# Nanobody substitutions against dihydrofolate reductase

The target is dihydrofolate reductase from the Patescibacteria group.

Target sequence: MLSLIAAISENNCIGKDNALLWDIPEDMKHFKNVTFGHIVLMGRNTWESIPEKFRPLPNRKNIVITRDMNYEVPEGVEIYSSIDEALERYKNENVFIIGGSSIYKQTIEKAEQLFITEVHKVVDGDVFFPEIDKNLFKEIEREKHEGFDFVLYIRSL

Starting nanobody, numbered sequentially along the chain: QVQLVESGGGVVQAGGSLRLSCAASGSTSRITILAWYRQAPGNVRRLVAAIAKESDFTNYEDSVRGRFTISRDNAENTVSLQMNSLKPEDTAIYYCNVDIRIGSGRKTTESWGQGTQVTVSS

Here is the predicted structure of the unmutated complex.
């Protein structure tokens, strides 16, 4: 099963200059709970944005997409130069795309589920999540919080 | 300019428990991660556990997972390490560590405590 997980602003922004645009402790816990025990797949920039003390993300198989096959990673982390190669290798597993923008854009049309934290802000950022096609994805769950919602979209047909 | 003071080290029998505490002072508002490291004789300093300042997100070295618990008290600017089911291989100097944000990006610097000895006898 292929899923995307992201926090996005009202204007689909997910970041600016490798900085977090918001700090939502409940979203960090939600991310951990949703991805625990599964595979997380990310681009190199997303990998490098994780503080070194928290990477590799524990209790999850970590996969990094980079063209640099000599890129050094801790034991147990896997590198692929192709998203499709990694997805084929793990086609029978639960795989979560955790960023960044290029990886989300390449994978959203293949995804079965979108775990979206909708942050109740319009922000001036330069990194964006791809537009969610509402003909392809249907909202099936929404958990409302102060300043954000946890939303689950499922592929329709 | 963050100062760290550790306490709670000592000698304990295998199977016993200890609680380490670390008090942070100075410019603590920019702390992003609090951690415990340890250094066994003849080895490099290694991460034991880390906790985020603004969430419950934690990381543990595999050998301590399920036995040690890291916690923080943001009001008191403290980080603690509850160490249960201690083994002789847990014998080390334990260091408190924090990451401190510099500027507006994700860049950080570190501050270290002086270390506290934990000795686990068989």

All structures and binding outcomes here are computed, and none has been tested by experiment.

## Trial 1: I33E and N97R

Put simply, I33E with N97R is predicted to make the binder stick much less tightly. In the parent, CDR1 residue I33 rests against target P51 and F54, while CDR3 residue N97 hydrogen-bonds to target K53. The variant has no reliable pose. A charge on that nonpolar patch, or an arginine beside the lysine, could be responsible.

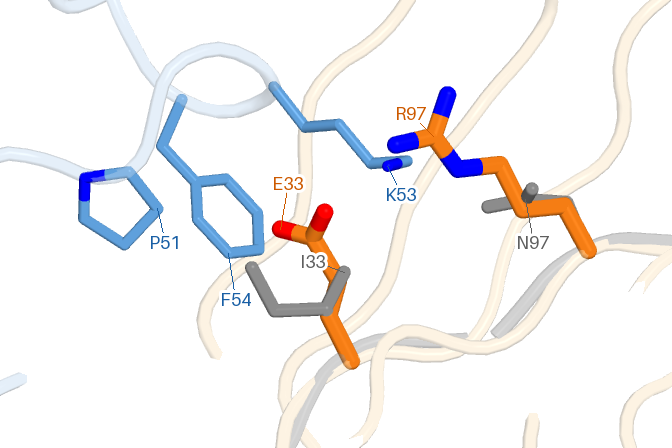
I33E and N97R overlaid on the parent's pose near target P51, K53 and F54, with old side chains gray, new ones orange and target residues blue. In every panel, a dashed line is a polar contact in that particular model; the text goes by what most predictions agree on, which may be fewer bonds.

## Trial 2: A35M and S55T

After A35M and S55T, the predicted affinity is far lower. A35 in CDR1 lies against target K53, and S55 in CDR2 against target M28. The variant cannot be placed with confidence. Both replacements are bigger, so either may crowd its site.

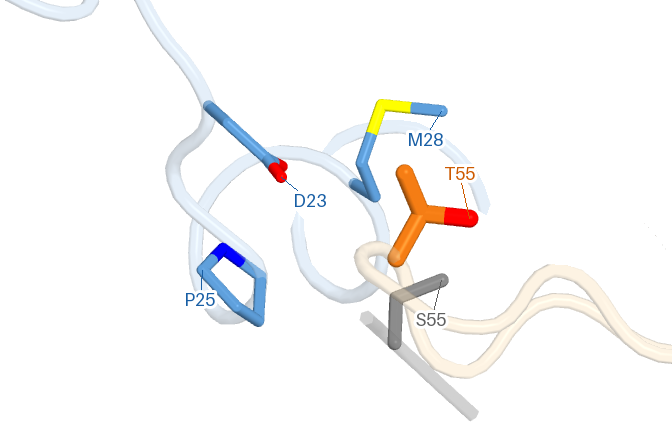
S55T overlaid on the parent's pose, with target D23, P25 and M28.

## Trial 3: A50S and T58M

A50S with T58M: a much worse predicted binder. In CDR2, A50 contacts target K53 and F54, while T58 only grazes target F54 and P58. No dependable pose emerges. A hydroxyl may suit the nonpolar contact at 50 poorly, but the methionine could equally be the cause.

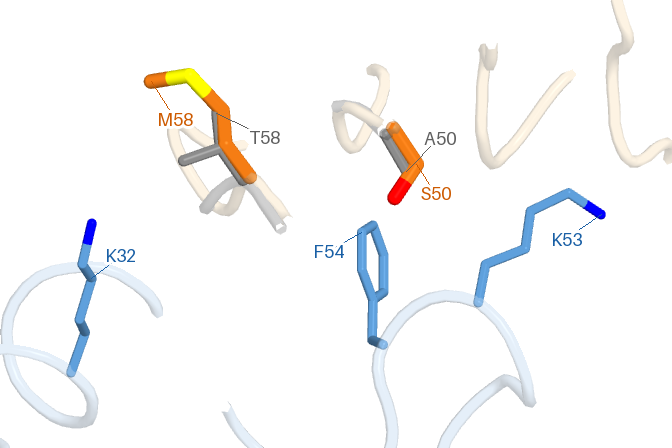
A50S and T58M with target K32, K53 and F54.

## Trial 4: E54P and R106Q

Put simply, E54P with R106Q is expected to leave the binder sticking about as before. Proline replaces a CDR2 negative charge close to target D23 and makes contact with that residue. In CDR3, glutamine touches target A19, where arginine met N18 and S49. Removing the apparent repulsion brings no net gain in this pairing, and the parent stays.

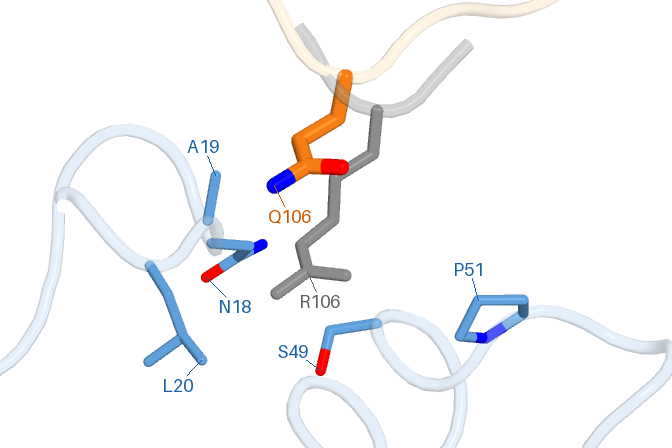
R106Q with target N18, A19, L20, S49 and P51.

## Trial 5: A52Y

After A52Y, the predicted affinity is higher. Alanine at this CDR2 position reaches only target F54, whereas tyrosine spans M28, P51 and F54. Its ring probably fills space over this nonpolar patch. Binder R106 also picks up target A19. This variant becomes the parent.

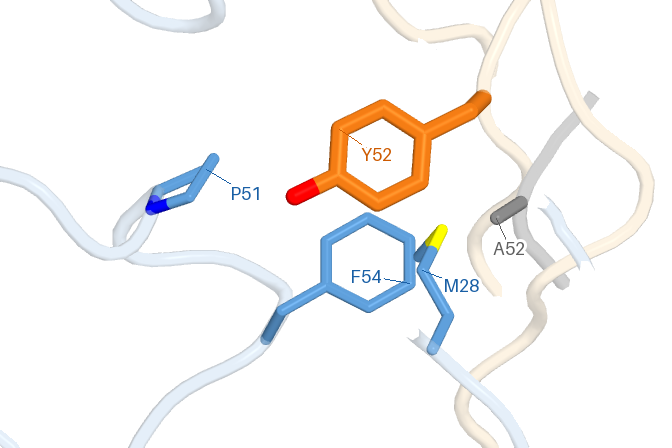
A52Y with target M28, P51 and F54.

## Trial 6: I51F and N97D

I51F with N97D: a far worse binder in the prediction. I51 in CDR2 has only marginal contact with target F54, and N97 hydrogen-bonds to target K53. The variant's placement is uncertain. Aspartate might seem to suit a lysine, but binder D99 and E110 already pair with it. A third acid may be too many, or phenylalanine may disturb CDR2.

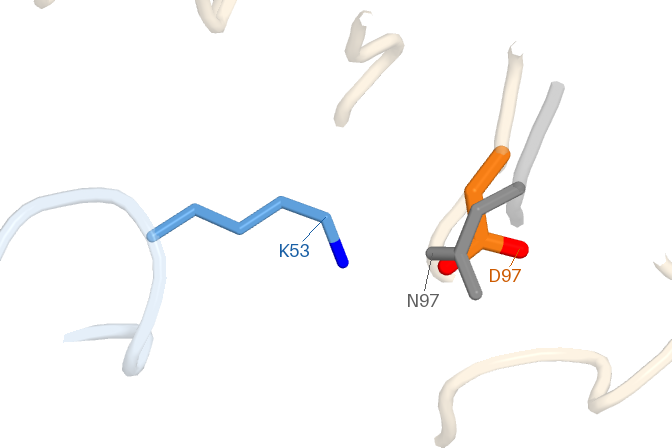
N97D with target K53.

## Trial 7: D99Y and S104R

Put simply, D99Y with S104R makes the modeled binder stick far less tightly. Both lie in CDR3, where D99 forms a salt bridge with target K53 and S104 has no stable target contact. No trustworthy pose results. Losing the charge pair is the likelier cause, though it is not isolated here.

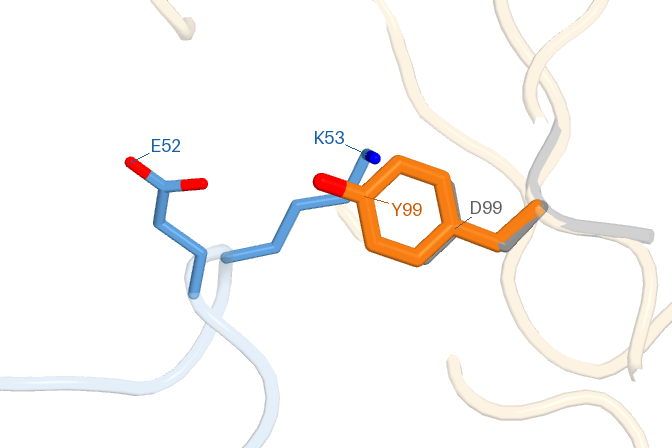
D99Y overlaid on the parent's pose, with target E52 and K53.

## Trial 8: T58E and R101K

After T58E and R101K, the computed affinity is much higher. Position 58 still only brushes target F54 and P58, while CDR3 position 101 goes from no lasting contact to a faint one with target D23.

Elsewhere, binder E54, S55 and F57 gain contacts with target P25, M28 and P58 respectively, and binder Y52 loses target P51. CDR2 may be seated better, although the substitutions' own contacts do not explain the gain. Both are carried into the new parent.

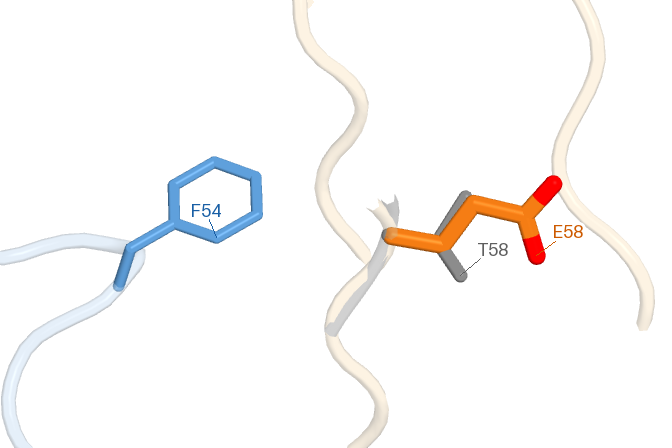
T58E near target F54, with the old binder overlaid on the new pose.

## Trial 9: D99W

D99W: a much worse predicted binder. Tryptophan removes the salt bridge to target K53, and the model finds no convincing pose. With D99Y, this suggests that the site needs a compact acid, although lost charge and added bulk cannot be separated.

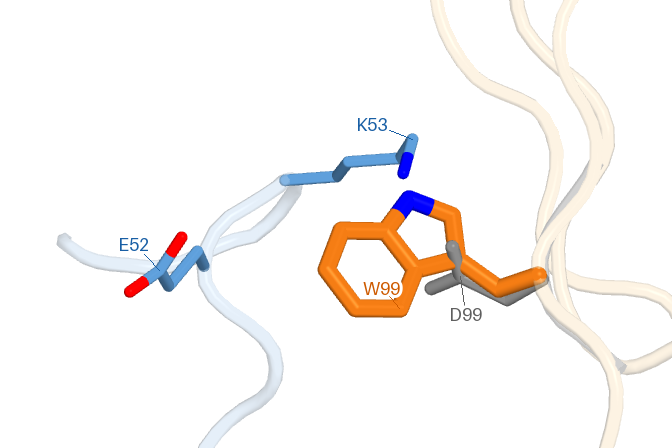
D99W overlaid on the parent's pose, with target E52 and K53.

## Trial 10: I33T and Y52Q

Put simply, I33T with Y52Q is predicted to loosen binding greatly. Position 33 loses target P51 and K53, and position 52 loses target M28, leaving each with only F54. Binder S55 gains a backbone hydrogen bond to target K32, which apparently cannot make up for smaller, more polar side chains on this patch.

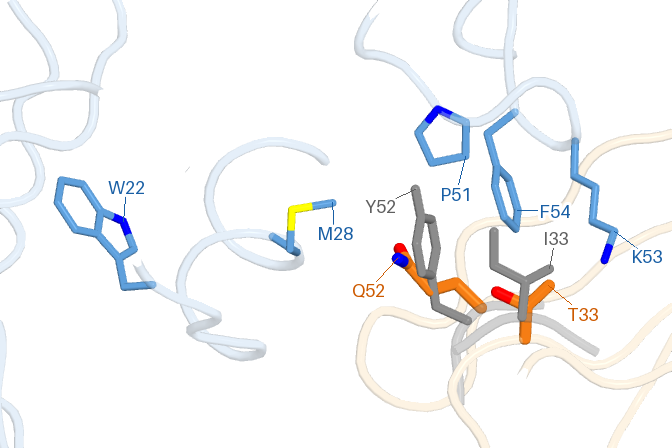
I33T and Y52Q with target W22, M28, P51, K53 and F54.

## Trial 11: F57K

After F57K, the expected affinity is far lower. The CDR2 phenylalanine nestles among target M28, K32, F54, L57, P58 and R60, while the lysine variant has no reliable pose. Lysine probably fills this largely nonpolar site poorly and brings positive charge near target K32 and R60.

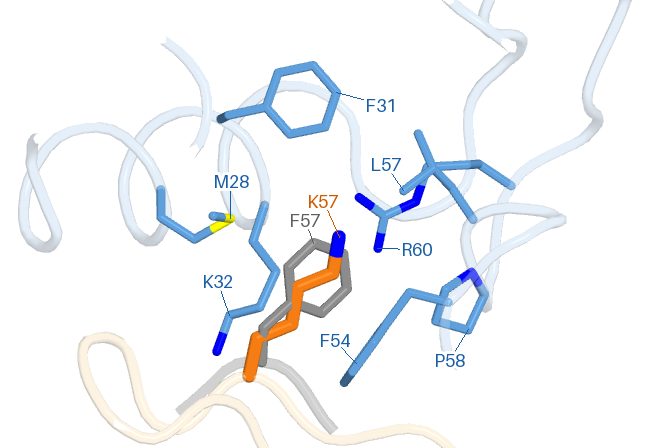
F57K overlaid on the parent's pose, with target M28, F31, K32, F54, L57, P58 and R60.

## Trial 12: D56E

D56E: little change in predicted binding. D56 in CDR2 makes a backbone hydrogen bond with target K32, which the longer glutamate only skims. That bond seems dispensable, at least with the negative charge retained. The parent keeps D56.

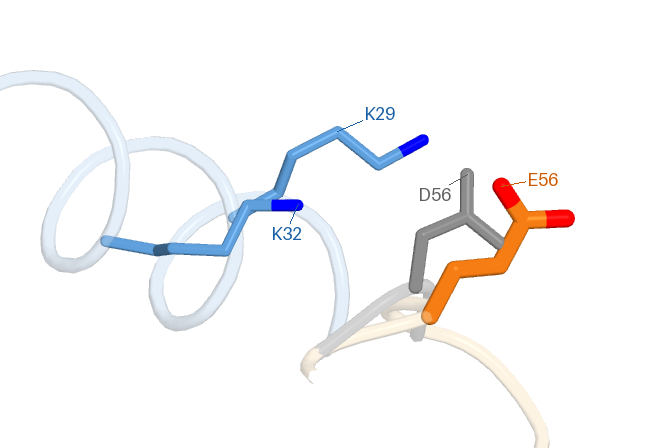
D56E with target K29 and K32.

## Trial 13: N97R and K101Q

Put simply, N97R with K101Q is expected to make the binder stick much less tightly. The parent's N97 hydrogen-bonds to target K53, and its K101 just reaches target D23. As with the earlier N97R pairing, the pose is unresolved. Repulsion between arginine and K53 would fit both trials, but neither tests it alone.

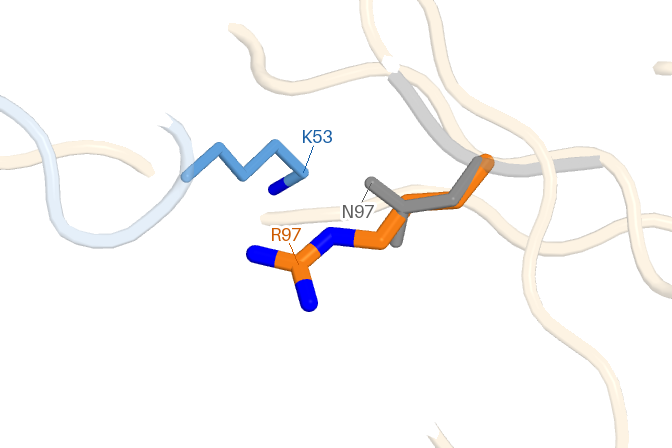
N97R overlaid on the parent's pose, with target K53.

## Trial 14: E58M

After E58M, the predicted affinity is much lower. Methionine grazes target F54 and P58 just as glutamate does. However, binder E54 loses target P25, S55 loses M28, and F57 loses F54. Glutamate therefore seems to help indirectly, perhaps through charge or the positioning of CDR2.

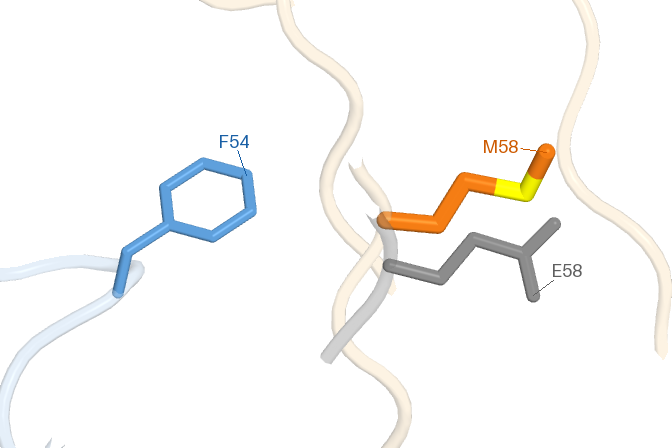
E58M with target F54.

## Trial 15: F57W and R106H

F57W with R106H: about the same predicted binding. Tryptophan exchanges target M28 for F31 and keeps the other neighbors of phenylalanine, suggesting room for a larger ring. Histidine gives up arginine's contact and hydrogen bond with the backbone of target D17, and meets A19 and L20 instead. The parent is unchanged.

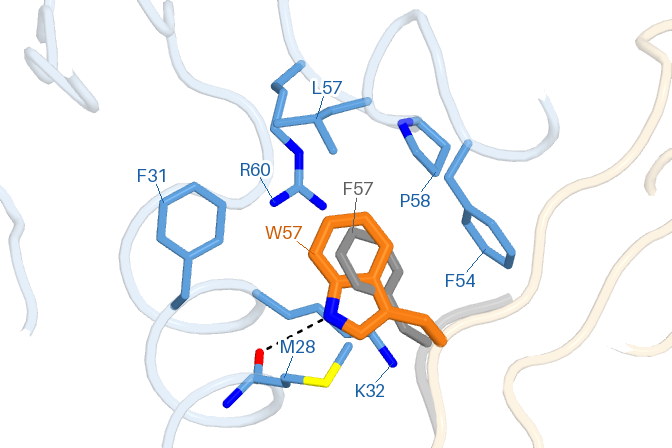
F57W with target M28, F31, K32, F54, L57, P58 and R60.

## Trial 16: Y52A

Put simply, Y52A makes the modeled binder stick far less tightly. Alanine keeps target F54 but cannot reach M28. Binder S55 also loses M28, and binder F57 loses target P58 and R60. The tyrosine appears to support neighboring CDR2 contacts as well as making its own.

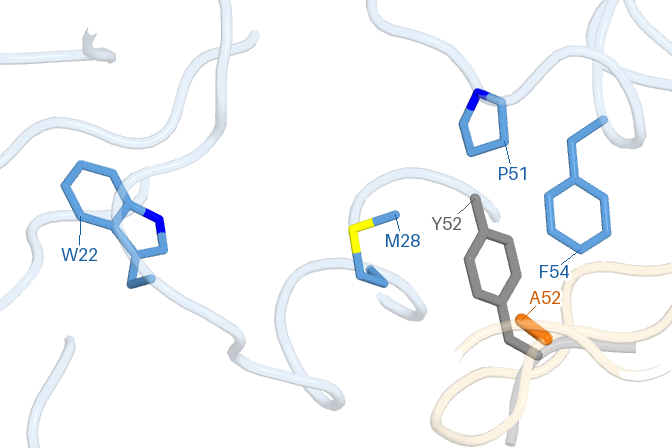
Y52A with target W22, M28, P51 and F54.

## Trial 17: I33F

After I33F, the computed affinity is far lower. Isoleucine fits against target P51, K53 and F54, but the phenylalanine variant cannot be confidently positioned. Nonpolar character alone seems insufficient, and the ring may be too large or the wrong shape.

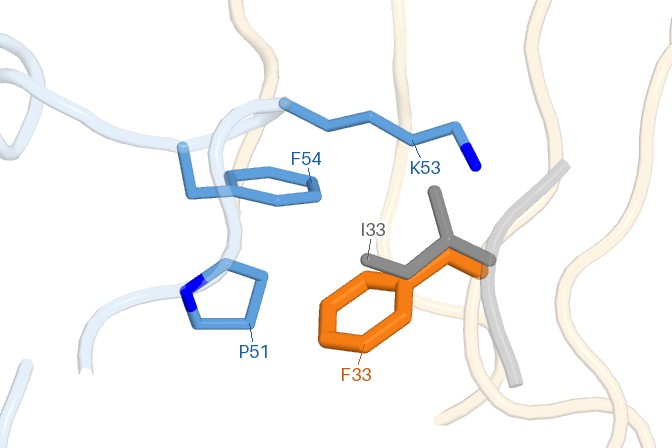
I33F with target P51, K53 and F54.

## The resulting design

The best design is the trial 8 variant, carrying A52Y, T58E and R101K. It is predicted to bind far better than the starting nanobody, with moderate confidence in the modeled interface.

Final sequence: QVQLVESGGGVVQAGGSLRLSCAASGSTSRITILAWYRQAPGNVRRLVAAIYKESDFENYEDSVRGRFTISRDNAENTVSLQMNSLKPEDTAIYYCNVDIKIGSGRKTTESWGQGTQVTVSS

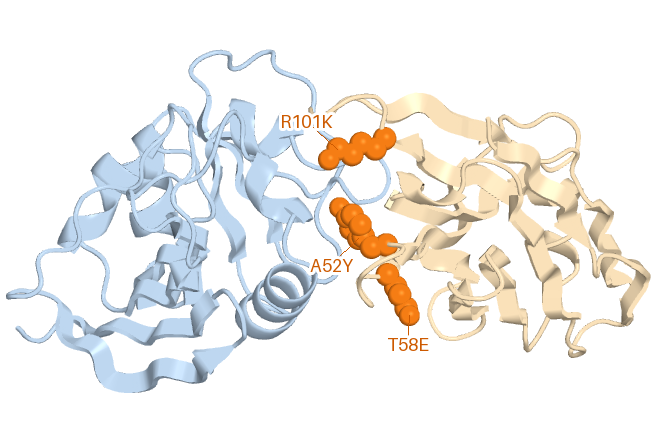
The final complex, with the target pale blue, the binder pale orange and side chains that differ from the start as orange spheres.

## What the target wants from a binder

The predictions favor a binder built around target K53 and F54. For K53, they favor keeping the acids D99 and E110 and the neutral hydrogen-bonding N97. Binder A35, Y37, L47 and A50 lie against this lysine, and N59 bonds to its backbone. Of these residues, only D99 is changed alone.

Around target F54 and M28, the predictions favor isoleucine at binder 33, tyrosine at 52 and an aromatic ring at 57. Glutamate at 58 is preferred to methionine despite little direct contact, while the contribution of K101 remains unresolved. Binder positions 54, 56 and 106 appear more tolerant.

The changes to avoid are aromatics at 99, phenylalanine at 33, alanine at 52 and lysine at 57. Paired substitutions also argue, less firmly, against a charge at 97, polar residues at 33 and glutamine at 52.